Researcher: The target is a bacterial helix-turn-helix domain protein: MAGIRAARLDRSPRLQRVLELLSDGRWYSTLDIVIGAGVCAVNSCIAELRANGIPVVCRRVGRERFEYRIGSSDGRA

The starting antibody Fv is: VH: QVQLQESGPGLVKPSETLSLTCTVSGFSVKYNVLHWVRQAPGKGLEWLGVIAANLNTLYNTPFTSRLTISVDTSKNQFSLKLSSVTAADTAVYYCARLHHLALDHWGQGTLVTVSS VL: EIVLTQSPDFQSVTPKEKVTITCRASQSVSENFHWYQQKPDQSPKLLIKHASVLQSGIPSRFSGSGSGTDFTLTINSLEAEDAATYYCQQSDSYPRTFGQGTKLEIK

How does it sit?

Modeller: Every structure and effect on binding here is a computational prediction, not a measurement. Numbering runs sequentially along each chain. Heavy-chain V33, V50 and A52 and light-chain Y94 gather around target I35, while heavy-chain H100 lies against target L21 and D24. Light-chain E31, D92 and R96 form salt bridges with target R26, R65 and D32, respectively.

Researcher: What does the first trial, heavy-chain N54→Y, do?

Modeller: This CDR-H2 asparagine rests against target G38. With tyrosine, predicted binding is reduced. The variant cannot be placed reliably, so crowding by the ring is only a possibility.

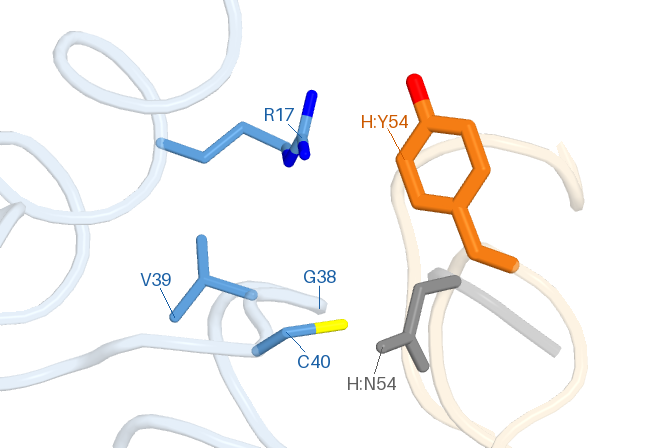
Heavy-chain N54→Y overlaid on the earlier pose, with the old side chain gray, the new one orange, and target R17, G38, V39 and C40 blue. These views use one predicted model apiece and draw its polar contacts as dashes; the discussion ignores those that don't recur across predictions.

Researcher: And light-chain N32→K?

Modeller: The asparagine, in CDR-L1, only grazes target W27. The substitution brings a large predicted gain, and this variant becomes the template, the design on which further trials build. Lysine hydrogen-bonds to the backbone of target W27 and forms salt bridges with target D32 and E67. These probably outweigh repulsion from nearby target R65.

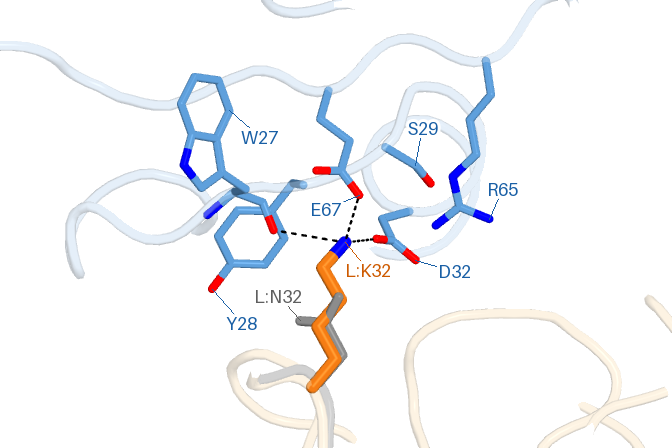
Light-chain N32→K with target W27, D32, R65 and E67.

Researcher: What about light-chain S93→D?

Modeller: This CDR-L3 serine hydrogen-bonds to target R65. Predicted affinity increases, and the aspartate is kept. It makes only marginal contact with that arginine, so direct contacts do not explain the gain, though longer-range charge attraction may contribute.

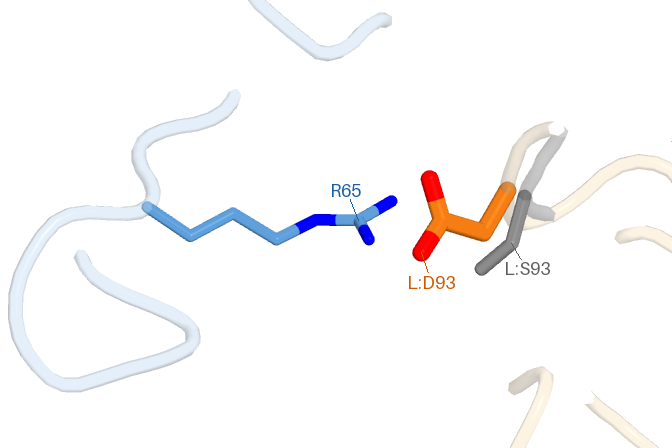
Light-chain S93→D with target R65.

Researcher: How does heavy-chain N54→Q fare?

Modeller: The template still has asparagine against target G38. The glutamine variant is predicted to bind much more weakly, and its pose is uncertain. Glutamine and tyrosine are both larger than asparagine, which suggests limited room here.

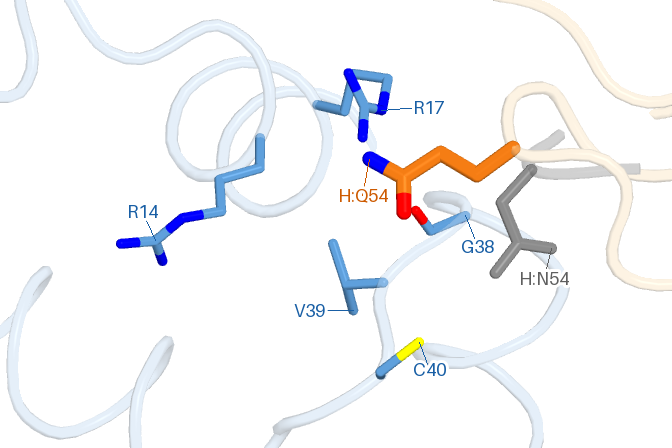
Heavy-chain N54→Q with target R14, R17, G38, V39 and C40.

Researcher: What happens with light-chain Y94→F?

Modeller: The CDR-L3 tyrosine lies against target L31 and I35. Predicted binding is sharply reduced. Phenylalanine touches the same residues, so the contacts leave this unexplained. The missing hydroxyl may matter for the ring's position or solvation.

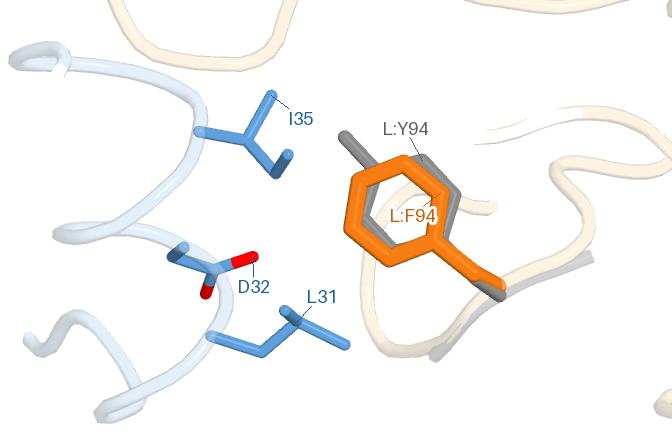
Light-chain Y94→F with target L31, D32 and I35.

Researcher: And light-chain D92→W?

Modeller: This CDR-L3 aspartate makes a salt bridge and a backbone hydrogen bond with target R65, while sitting near the like charge of target E67. Tryptophan gives a large predicted loss. No dependable pose emerges, but removing the charge and adding bulk could both contribute.

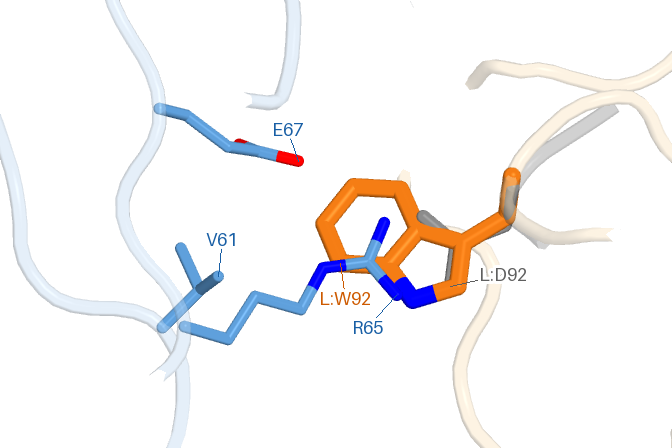
Light-chain D92→W overlaid on the earlier pose, with target V61, R65 and E67.

Researcher: What does light-chain V53→D do?

Modeller: The valine, in CDR-L2, just brushes target R26. Predicted binding is essentially unchanged, so the template keeps valine. Aspartate forms a salt bridge with that arginine, but the one between light-chain R96 and target D32 disappears, and the effects may cancel.

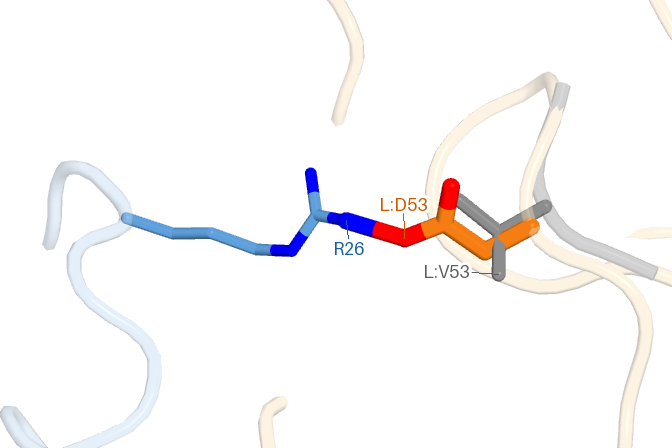
Light-chain V53→D with target R26.

Researcher: How about light-chain D92→S?

Modeller: The aspartate holds target R65 through both its charge and its backbone. Serine is predicted to weaken binding. The backbone hydrogen bond survives, but the salt bridge goes. Together with the tryptophan trial, this suggests that the negative charge is useful despite nearby target E67.

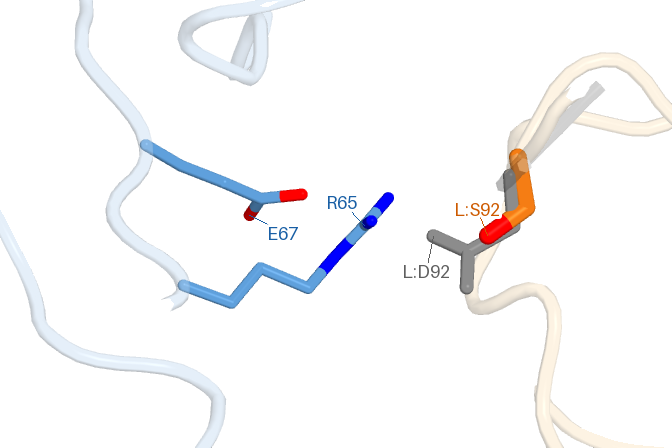
Light-chain D92→S with target R65 and E67.

Researcher: What comes of heavy-chain H100→N?

Modeller: This CDR-H3 histidine nestles against target L21 and D24, hydrogen-bonding to target D24, Y28 and the L21 backbone. Predicted affinity decreases greatly. Asparagine retains only the contact with target D24 and the hydrogen bond to Y28. It may be too short to span this patch.

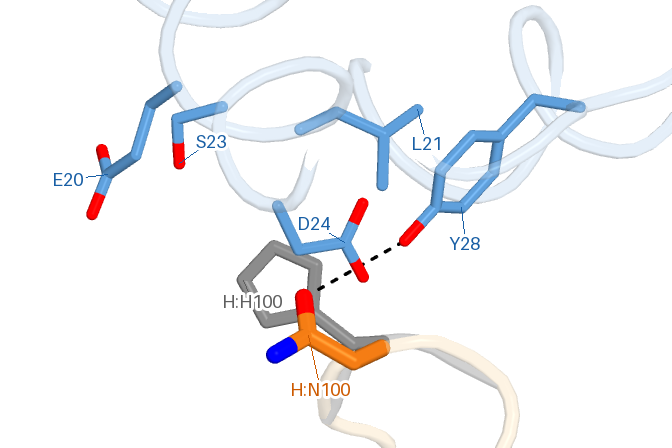
Heavy-chain H100→N with target L21, D24 and Y28.

Researcher: And heavy-chain V33→T?

Modeller: The CDR-H1 valine sits against target I35 and G36. Predicted binding is improved, and threonine joins the template. It stays against target I35 and hydrogen-bonds to the backbone of both residues. A hydroxyl on a side chain of similar size probably suits the exposed backbone near this helix end.

Elsewhere, heavy-chain A53 meets target R17, and heavy-chain H100 hydrogen-bonds to the target E20 backbone. Light-chain K32 loses its bond to target W27, and light-chain R96 its salt bridge to target D32.

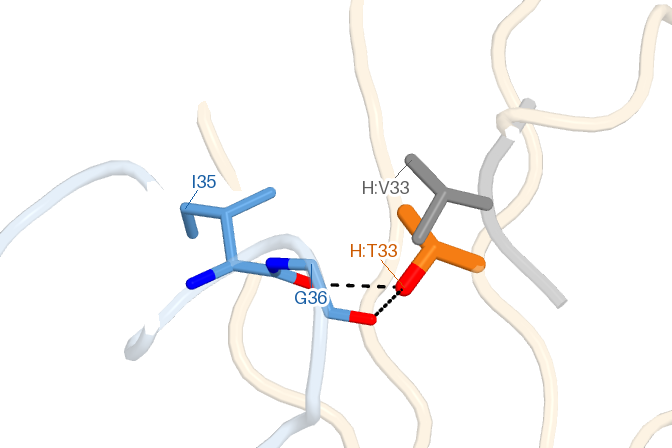
Heavy-chain V33→T with target I35 and G36.

Researcher: What about heavy-chain N56→I?

Modeller: This CDR-H2 asparagine lightly touches target V34, I35 and V39. The result is a predicted loss. Isoleucine settles against target V34 and I35, but heavy-chain T33 loses its bond to target G36, and heavy-chain A53 leaves target R17. The closer local fit may come at its neighbours' expense.

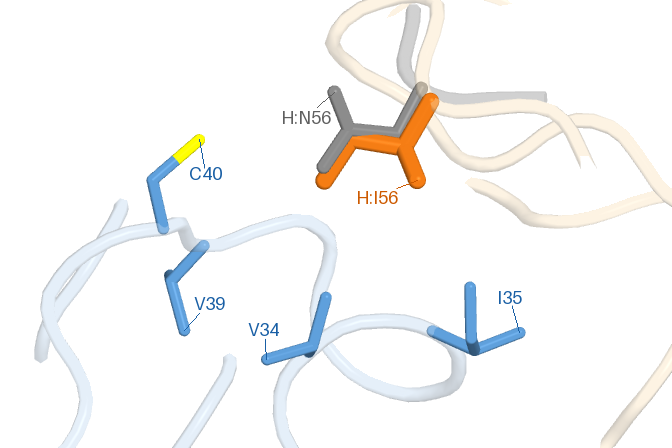
Heavy-chain N56→I with target V34, I35, V39 and C40.

Researcher: How does heavy-chain T33→I compare?

Modeller: The threonine hydrogen-bonds to the backbone of target I35 and G36. Isoleucine is predicted to weaken binding considerably. It touches both residues without those bonds, which again points to the hydroxyl. Heavy-chain Y31 and A53 also part from target R17, and heavy-chain L58 from target I35. Light-chain interactions gained with target W27, D32 and R65 apparently do not compensate.

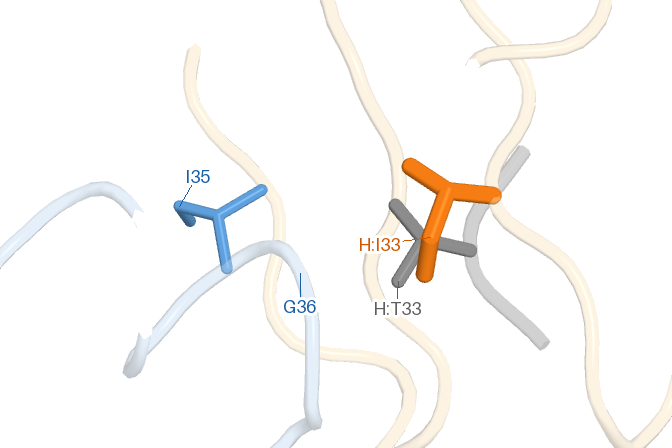
Heavy-chain T33→I with target I35 and G36.

Researcher: And heavy-chain H100→R?

Modeller: In the current template, histidine contacts target L21 and D24 and hydrogen-bonds to the backbone of target E20 and L21. Predicted affinity is about the same, so histidine stays. Arginine keeps all of these except the L21 hydrogen bond, adding salt bridges to target E20 and D24 and a hydrogen bond to S23. Heavy-chain N54 gains contact with target V39, while heavy-chain T33 loses its bond to target G36. The lost bonds and the cost of ordering a flexible side chain may offset the additions.

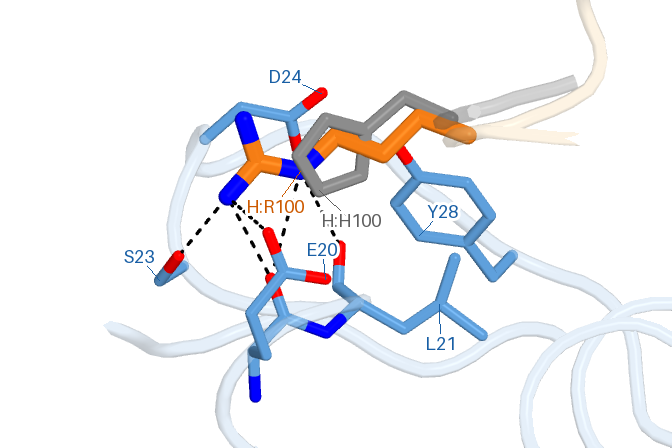
Heavy-chain H100→R with target E20, L21, S23 and D24.

Researcher: What does light-chain H50→K do?

Modeller: This CDR-L2 histidine leans on target R26. With lysine, predicted binding is greatly reduced. The variant has no trustworthy pose, but a positive charge beside arginine is plausibly less welcome than a mostly neutral ring.

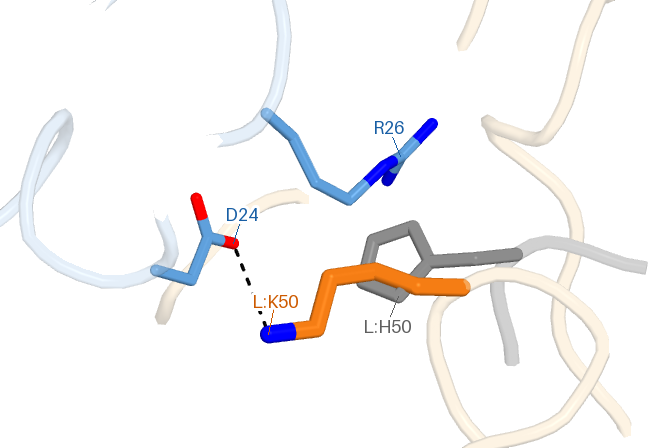
Light-chain H50→K with target D24 and R26.

Researcher: How about light-chain S91→F?

Modeller: The CDR-L3 serine scarcely reaches target D32. The substitution causes a large predicted loss. Phenylalanine engages that residue no better. Heavy-chain L101 gains contact with target L21, but heavy-chain T33 loses its packing against target I35 and its bond to G36, and heavy-chain A53 leaves target R17. The bulky ring may displace the heavy-chain loops.

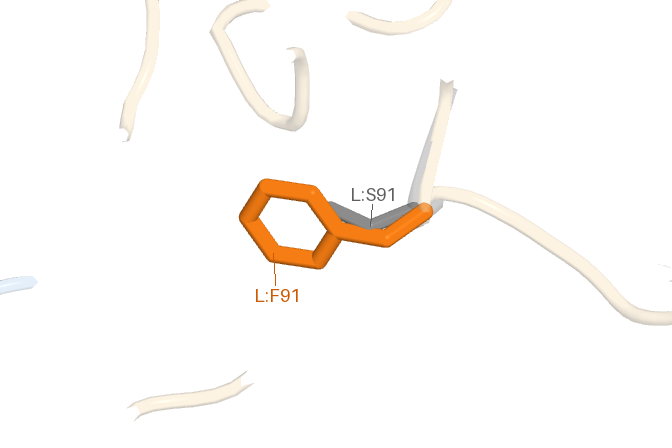
Light-chain S91→F, with no target residue near enough to draw.

Researcher: And light-chain Y94→K?

Modeller: The tyrosine covers target L31 and I35. The lysine variant is predicted to bind far more weakly, and its placement is unresolved. A charge probably suits this nonpolar patch poorly. Given the phenylalanine trial, the position seems to need both ring and hydroxyl.

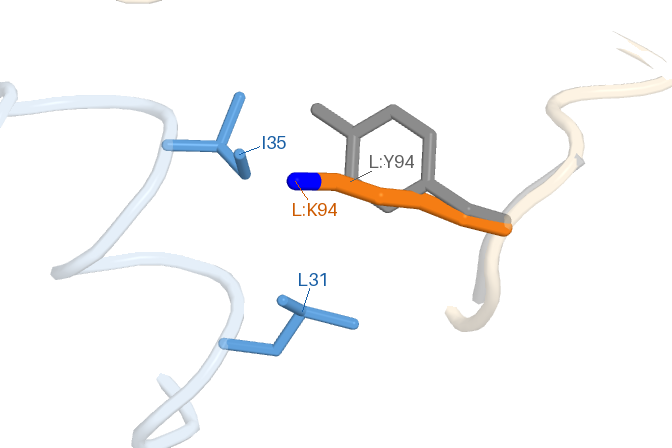
Light-chain Y94→K overlaid on the earlier pose, with target L31 and I35.

Researcher: Which design ranks highest overall?

Modeller: The one carrying light-chain N32→K, light-chain S93→D and heavy-chain V33→T. It has a confidently modelled interface and is predicted to bind much more tightly than the start.

Its sequence is: VH: QVQLQESGPGLVKPSETLSLTCTVSGFSVKYNTLHWVRQAPGKGLEWLGVIAANLNTLYNTPFTSRLTISVDTSKNQFSLKLSSVTAADTAVYYCARLHHLALDHWGQGTLVTVSS VL: EIVLTQSPDFQSVTPKEKVTITCRASQSVSEKFHWYQQKPDQSPKLLIKHASVLQSGIPSRFSGSGSGTDFTLTINSLEAEDAATYYCQQSDDYPRTFGQGTKLEIK

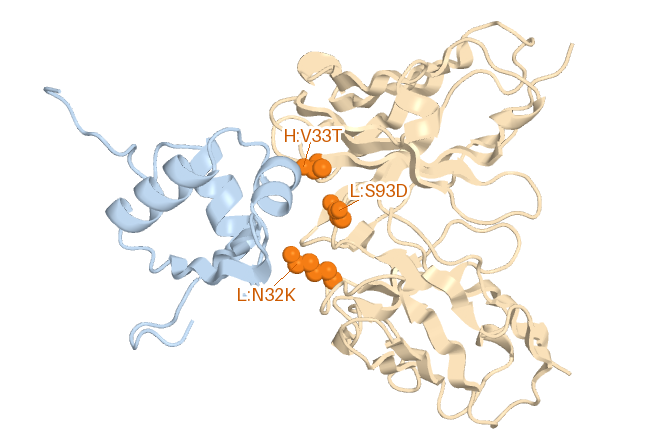
The whole final complex, with the target pale blue, the binder pale orange and the substituted side chains as orange spheres.

Researcher: What does this target want from a binder?

Modeller: On the light chain, the predictions favor lysine at 32 to pair with target D32 and E67, aspartates at 92 and 93 near target R65, tyrosine at 94 over target L31 and I35, and histidine at 50 beside target R26. On the heavy chain, they favor threonine at 33 to hydrogen-bond to the target backbone at I35 and G36, a compact asparagine at 54, and histidine or arginine at 100 to reach across target E20, L21 and D24.

They disfavor larger side chains at heavy-chain 54 and light-chain 91, isoleucine at heavy-chain 33 or 56, and lysine facing target R26 or the nonpolar patch around target I35. An added salt bridge or closer packing may bring no predicted gain when interactions elsewhere are lost.